A helical minibinder against a Fructilactobacillus DsbA family protein

The starting design is an 88-residue helical minibinder that lays its third helix across a DsbA family protein from Fructilactobacillus, with some support from its second. All structures and outcomes here are computed predictions, untested at the bench.

Target sequence: MFEVYLFVNPACLKCLNSEREVTKVTEKLNCKVCLRFIPFISLGSINEANLLHIDSYQMTIDYKAALYQGGKKGRQFLQLIQELTLVKKRNYNDELAYHAALAVNLDLDMFKEDRLSSMVKENVSSDQKLVQEMGITNHDSLVMFDCNSSEHGVLVEKINNSQLKELFSDVINRNSFYNLKKLPNLRVL

Starting design: DIKELFEEMFELFKQIPNPSEMVEVFELIVDLIRRSGNFSPRRRFRLNDLFEKFQRSLRKKRPDPNLEDKVMDLRDDFYDYFFRRRRR

In silico complex, binder last:
């Protein structure tokens, strides 16, 4: 079993592409994979997105609220609001959030309650503490653990689609990542 | 001593009837662990996962029948950190 964490900026189109690729390649593995998208945000990045009418902070809150109804539903919700805002160029607002919530079959009353809760804000804060503790400096960073080796993992910063395919190709063929090719931005955890 | 503190806090979980109070106590435990500063990278990721899973369980319309087991798994992770980690 592998644990895969992708650090994402909700306002970043490159991150949406990485999310899709990681989902696709992890579905092809011979073993169980626990996949999580962890928001990577800063006050500067939030302010820059707001100038472009992309409310990345509210998108982050709403993603974490959607996760309370299931990990897969939460990831589907995130990717849908990213598609609508980053590709279809719609402004992120409550109407768009509720539309996306219904489209991925969330309980809308629960979602409306959760997105206002202190519990969700603390969950977002917990994610940012993890980012800081692990020295994650860029979105589009990937962390993997092989659960048969609880003591070692790998971090790849600024991973691109070519590196994603290379990394998971070794996992598919060997069912292990400890024999991976050395990538320029890879370090052992 | 930190061991006695964690044991006492986990015993309090068994006596808390209110899910929101359980979340508040769990948040305190997570914060105490983070302040320790000496957990392995995988333990930090797993702790963040367990925090999210615990909150998710409390938002279900039916109580998670494995909630106590998930709390005990977190306790075992704490004890691994404080009592078995010295081999590395």
């Amino acid at each position: 079993m592998f644990e895969v964490y992708l650090f994402v900026n909700p306002a970043c189109l490159k991150c949406l592409n990485s999310e899709r690729e990681v989902t696709k390649v992890t579905e092809k593995l011979n073993c169980k994979v626990c996949l999580r998208f962890i928001p990577f945000i800063s006050l500067g990045s939030i302010n820059e997105a707001n100038l472009l009418h992309i409310d990345s902070y509210q998108m982050t809150i709403d993603y974490k609220a959607a996760l309370y109804q299931g990990g897969k539903k939460g990831r589907q919700f995130l990717q849908l609001i990213q598609e609508l805002t980053l590709v279809k160029k719609r402004n992120y607002n409550d109407e768009l959030a509720y539309h996306a919530a219904l489209a991925v079959n969330l309980d809308l009353d629960m979602f409306k309650e959760d997105r206002l809760s202190s519990m969700v804000k603390e969950n977002v804060s917990s994610d940012q503490k993890l980012v800081q503790e692990m020295g994650i400096t860029n979105h589009d960073s990937l962390v993997m653990f092989d659960c048969n080796s609880s003591e070692h993992g790998v971090l790849v910063e600024k991973i691109n689609n070519s590196q994603l395919k290379e990394l998971f190709s070794d996992v598919i063929n060997r069912n292990s990542f400890y024999n991976l090719k050395k990538l320029p931005n890879l370090r052992v955890l | 001593d930190i061991k006695e503190l964690f044991e006492e806090m986990f015993e309090l979980f068994k006596q808390i009837p209110n899910p929101s109070e359980m979340v508040e106590v769990f948040e305190l435990i997570v914060d105490l662990i983070r302040r320790s500063g000496n957990f392995s990278p995988r333990r930090r990721f797993r702790l963040n996962d367990l925090f999210e899973k615990f909150q998710r369980s409390l938002r279900k319309k039916r109580p998670d029948p494995n909630l106590e087991d998930k709390v005990m798994d977190l306790r075992d992770d704490f004890y691994d950190y404080f009592f078995r980690r010295r081999r590395r």

The binder's F45 sits in a hydrophobic pocket formed by target strand residues Y5, F7, I38, V143 and F145 and helix residues L130 and M134. Farther along, the binder's D49 and E52 pair with the target's R36, and R59 reaches the target's acidic E113 and D114. Each mutant is compared with the baseline, the best design up to that point.

The first mutant is E27V+R34L+F45L+E52Q. On helix 2, E27 rests against the target's E122, while R34 bonds to its S126 and E133. On helix 3, F45 fills the pocket and E52 pairs with the target's R36 and K64. The mutant underperforms in silico and is dropped. It cannot be placed reliably on the target, and the blame cannot be assigned to any single edit.

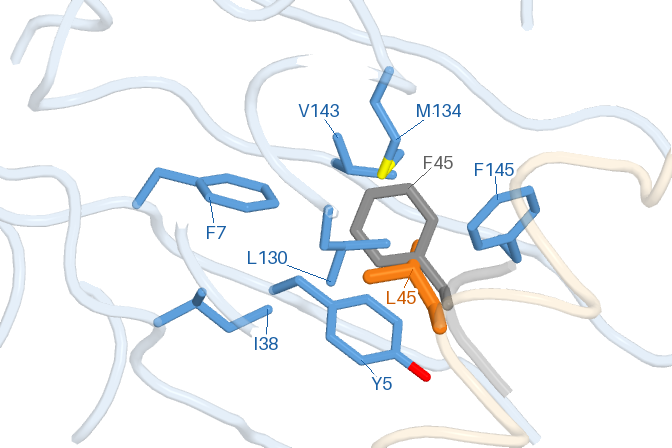
F45L among target residues Y5, F7, I38, L130, M134, V143 and F145, with the old side chain gray, the new one orange and the target blue. The close-ups each come from a single predicted structure, whose polar contacts are dashed; the text counts only contacts that most of the models share.

R42S+N48G+Q55R+R59Y runs along helix 3. R42 pairs with the target's E3, N48 hydrogen-bonds to its S126 and D127, Q55 to its Y68 and N123, and R59 pairs with its E113 and D114. This is expected to be a far weaker binder, and the baseline stands. No dependable binding mode emerges, perhaps because so many polar anchors go at once and glycine tends to loosen a helix.

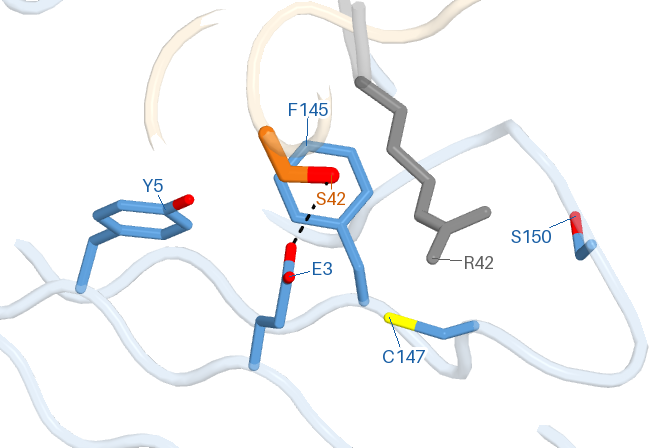
R42S with target residues E3, Y5, F145, C147 and S150.

K60R changes a helix 3 lysine with no lasting hold on the target. The prediction is essentially unchanged, so lysine stays. Arginine finds no partner either, as suits a like-for-like swap outside the interface.

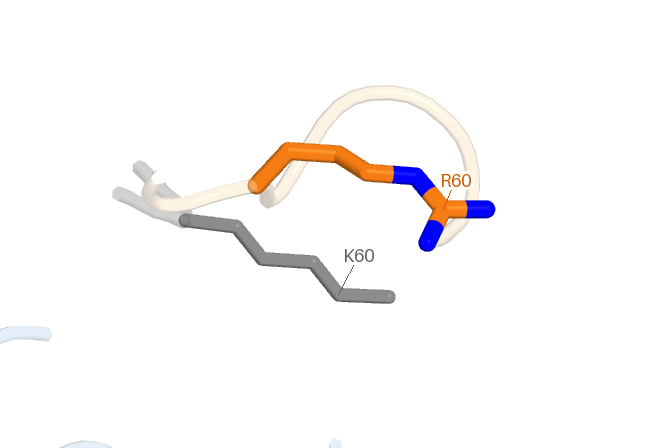
K60R, with the old binder overlaid on the new pose and no target residue near enough to draw.

F51Y adds a hydroxyl to a helix 3 ring lying against the target's E122 and S126. It performs about as well as the baseline in silico and is not kept. The tyrosine leans on the target's N123 instead, while the binder's E27 and D31 lose their contacts, so the rearrangement seems to bring no net gain.

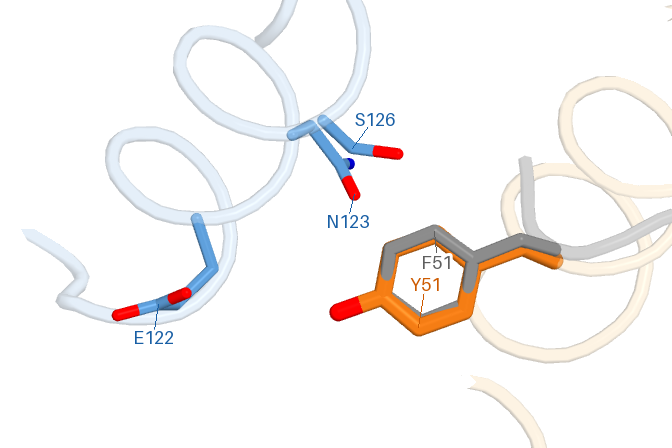
F51Y with target residues E122, N123 and S126.

N48R replaces the asparagine that hydrogen-bonds to the target's S126 and D127 and touches L130. The mutant outperforms in silico and becomes the baseline. Arginine forms a salt bridge with the target's D127 and lays its long chain against I38, which probably outweighs having the target's positive K64 nearby. Helix 2 also trades some of its contacts for others.

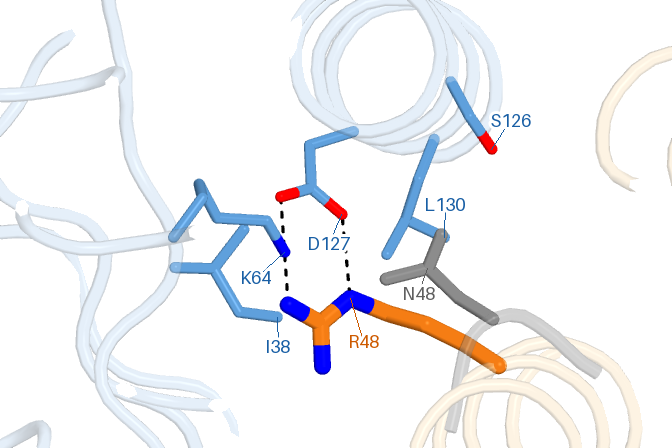
N48R with target residues I38, K64, S126, D127 and L130.

F45L now comes alone, changing the ring seated in the hydrophobic pocket. A weaker binder is expected, and phenylalanine stays. Leucine still touches the target's Y5, M134 and F145 but loses F7, I38, L130 and V143. It is suitably greasy but apparently too small to fill the site.

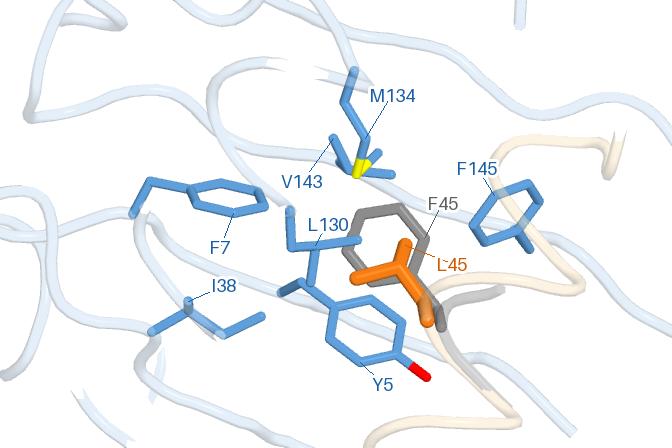
F45L with target residues Y5, F7, I38, L130, M134, V143 and F145.

R56Q alters a helix 3 arginine that hydrogen-bonds to the backbone of the target's L67 and lies over Y68 and G70. It underperforms in silico and is discarded. Glutamine keeps the hydrogen bond and the Y68 contact, but G70 is lost, the binder shifts and several helix 2 contacts disappear. Arginine's extra reach may help hold this end in place.

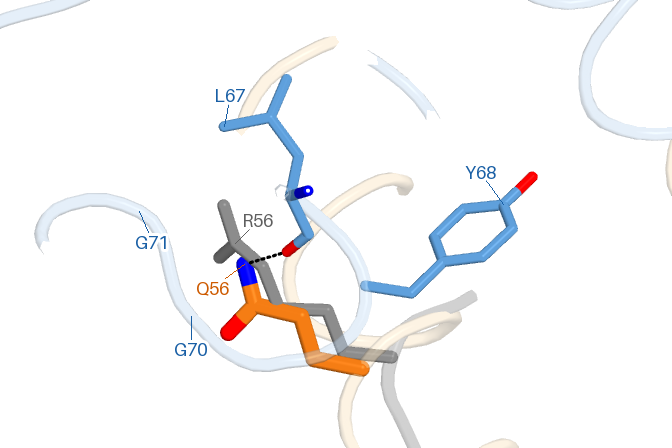
R56Q with target residues L67, Y68, G70 and G71.

In Q15N+R44F+F82N+R86Q, only R44 starts with a steady grip, lying on the target's L130 and M134 and pairing with E133. Q15 is on helix 1, and F82 and R86 are on helix 4. The combination is expected to be a stronger binder, and all four edits enter the baseline.

F44 gives up the salt bridge and covers the target's L130 and M134, a natural surface for an aromatic ring. N15 and N82 stay clear, and Q86 only grazes the target's E133 and M134. The binder also resettles: helix 2 contacts are lost, while R46 meets the target's E3, R62 its E113 and E68 its M119. Hydrophobic packing and the new seating may both contribute, but no edit is isolated.

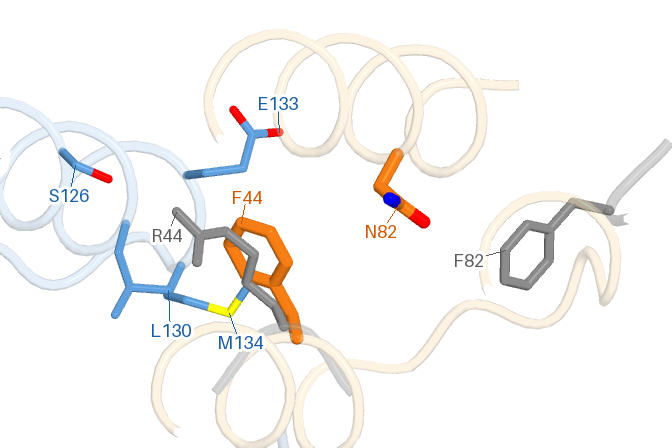
R44F and F82N with target residues S126, L130, E133 and M134.

R48E reverses the charge of the side chain that pairs with the target's D127 and rests on I38. The mutant underperforms in silico, so arginine is retained. Glutamate touches the target's L130 but puts a negative charge beside D127. Together with the asparagine result, this suggests that D127 sets the charge preference here.

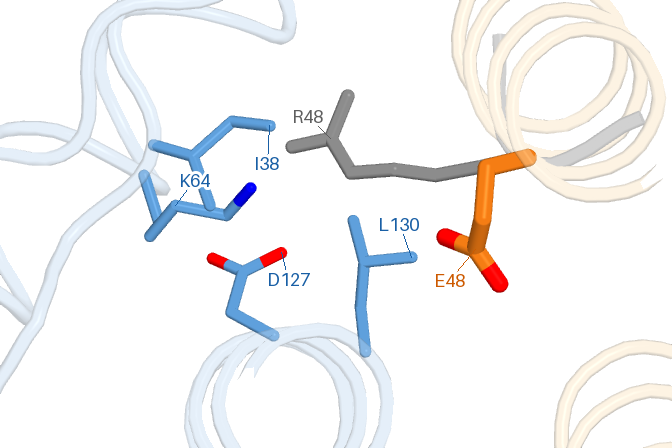
R48E with target residues I38, K64, D127 and L130.

E68Y changes the binder's helix 4 glutamate that leans on the target's M119. This mutant is expected to be a much weaker binder and is set aside. The tyrosine makes no lasting contact. Helix 2 returns to the target, while the binder's R46 loses its packing on E3, R48 loses I38 and R62 loses E113. The bulky ring may be incompatible with the baseline's seating.

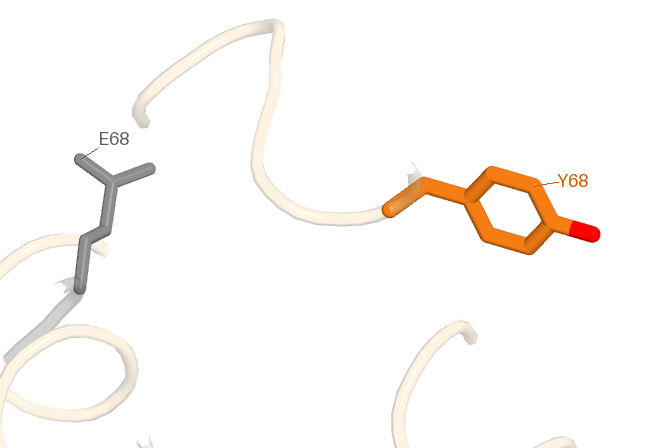
E68Y, with the old binder overlaid on the new pose and no target residue near enough to draw.

R46K modifies a helix 3 arginine that both lies against and pairs with the target's E3. In silico it is a draw, and the baseline stands. Lysine preserves the salt bridge without the packing, so the positive charge seems to be what counts.

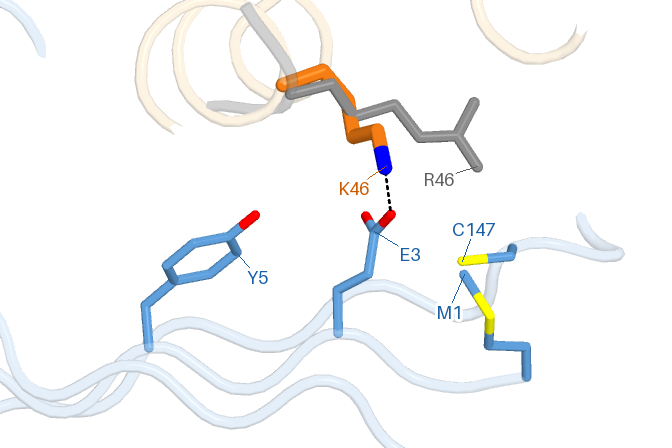
R46K with target residues M1, E3, Y5 and C147.

F83E puts an acid in place of a helix 4 ring resting on the target's E133. Predicted binding hardly moves, and the edit is not adopted. Glutamate does not engage the target, and the binder's Y79 slips off S126, suggesting that these peripheral contacts contribute little.

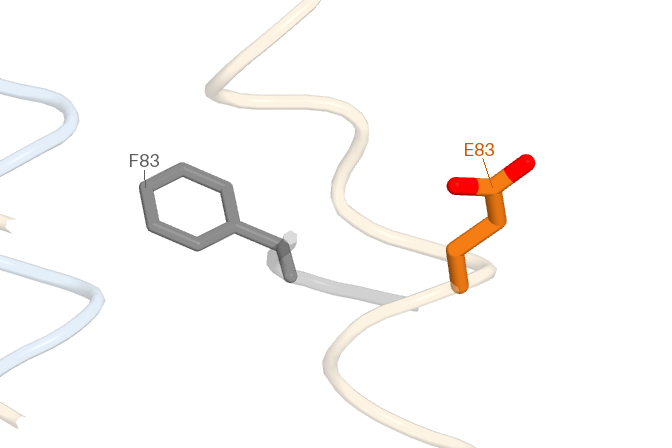
F83E, with the old binder overlaid on the new pose and no target residue near enough to draw.

E68I returns to the binder glutamate beside the target's M119. It comes out level with the baseline in silico, so glutamate remains. Isoleucine keeps the M119 contact, and the binder's Q55 gains a hydrogen bond to the target's Y68. The charge here appears dispensable, and the trouble with tyrosine was more likely its size or shape.

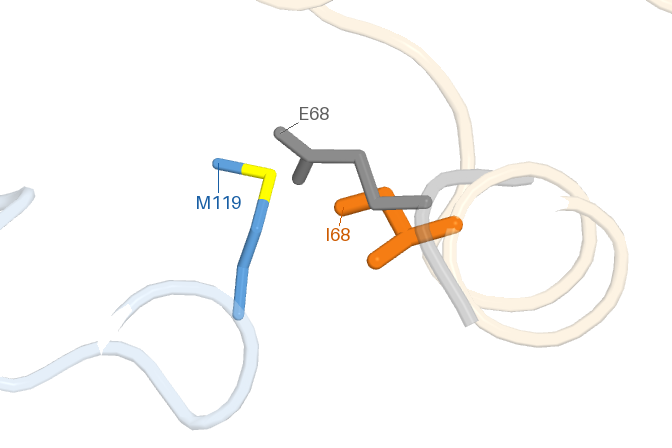
E68I with target residue M119.

K53D reverses the charge of a helix 3 lysine that has no steady contact in the baseline, though it lay near the target's R36 in the starting design. The mutant outperforms in silico and is carried forward. Aspartate forms a salt bridge with R36, the binder's E52 regains its own, and D49 packs against the same arginine. The binder's R42 also picks up the target's E151. Surrounding R36 with acids probably explains the gain.

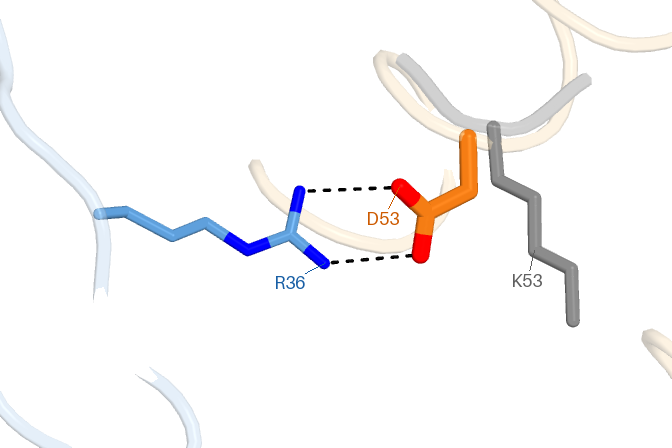
K53D with target residue R36.

F45L is tried on this baseline, where the ring still fills the hydrophobic pocket. Here it is expected to be a far weaker binder, and it is rejected. Leucine loses the target's F7, I38 and V143, the binder shifts, and its R42 lets go of E151. The improvements elsewhere do not seem to compensate for an underfilled pocket.

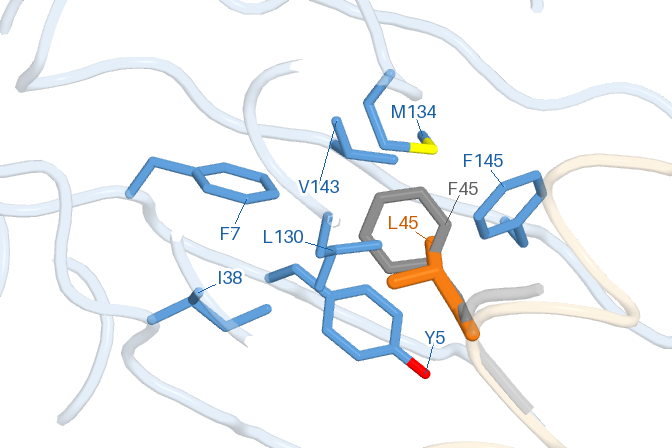
F45L with target residues Y5, F7, I38, L130, M134, V143 and F145.

The best design overall carries Q15N+R44F+N48R+K53D+F82N+R86Q and far outperforms the starting design in silico. Its interface is confidently predicted, with helix 3 still central and helix 4 taking over the supporting role from helix 2.

Final design: DIKELFEEMFELFKNIPNPSEMVEVFELIVDLIRRSGNFSPRRFFRLRDLFEDFQRSLRKKRPDPNLEDKVMDLRDDFYDYNFRRQRR

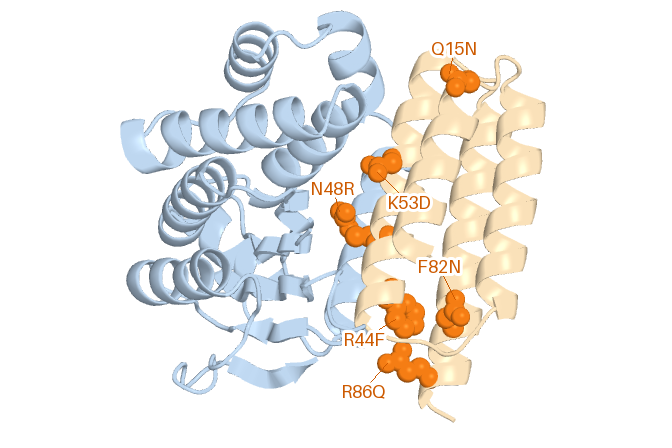
The whole final complex, with the target pale blue, the binder pale orange and side chains that differ from the start as orange spheres.

For this target, the predictions favor a full-sized aromatic ring at binder position 45. A second ring at 44 fits over the target's L130 and M134, though it was only tested alongside other edits. Around this core they favor matched charges: arginine at 48 for the target's D127, acids at 49, 52 and 53 for its R36, and either arginine or lysine at 46 for its E3. Arginine is also preferred at 56, against the target's L67, Y68 and G70. The arginines at 42, 59 and 62 meet target acids, but none was tested alone.

Binder positions 51, 60 and 83 tolerate the edits tried, and 68 accepts glutamate or isoleucine against the target's M119. The predictions argue against leucine at 45, an acid at 48, glutamine at 56, tyrosine at 68, and stripping several polar anchors from helix 3 at once.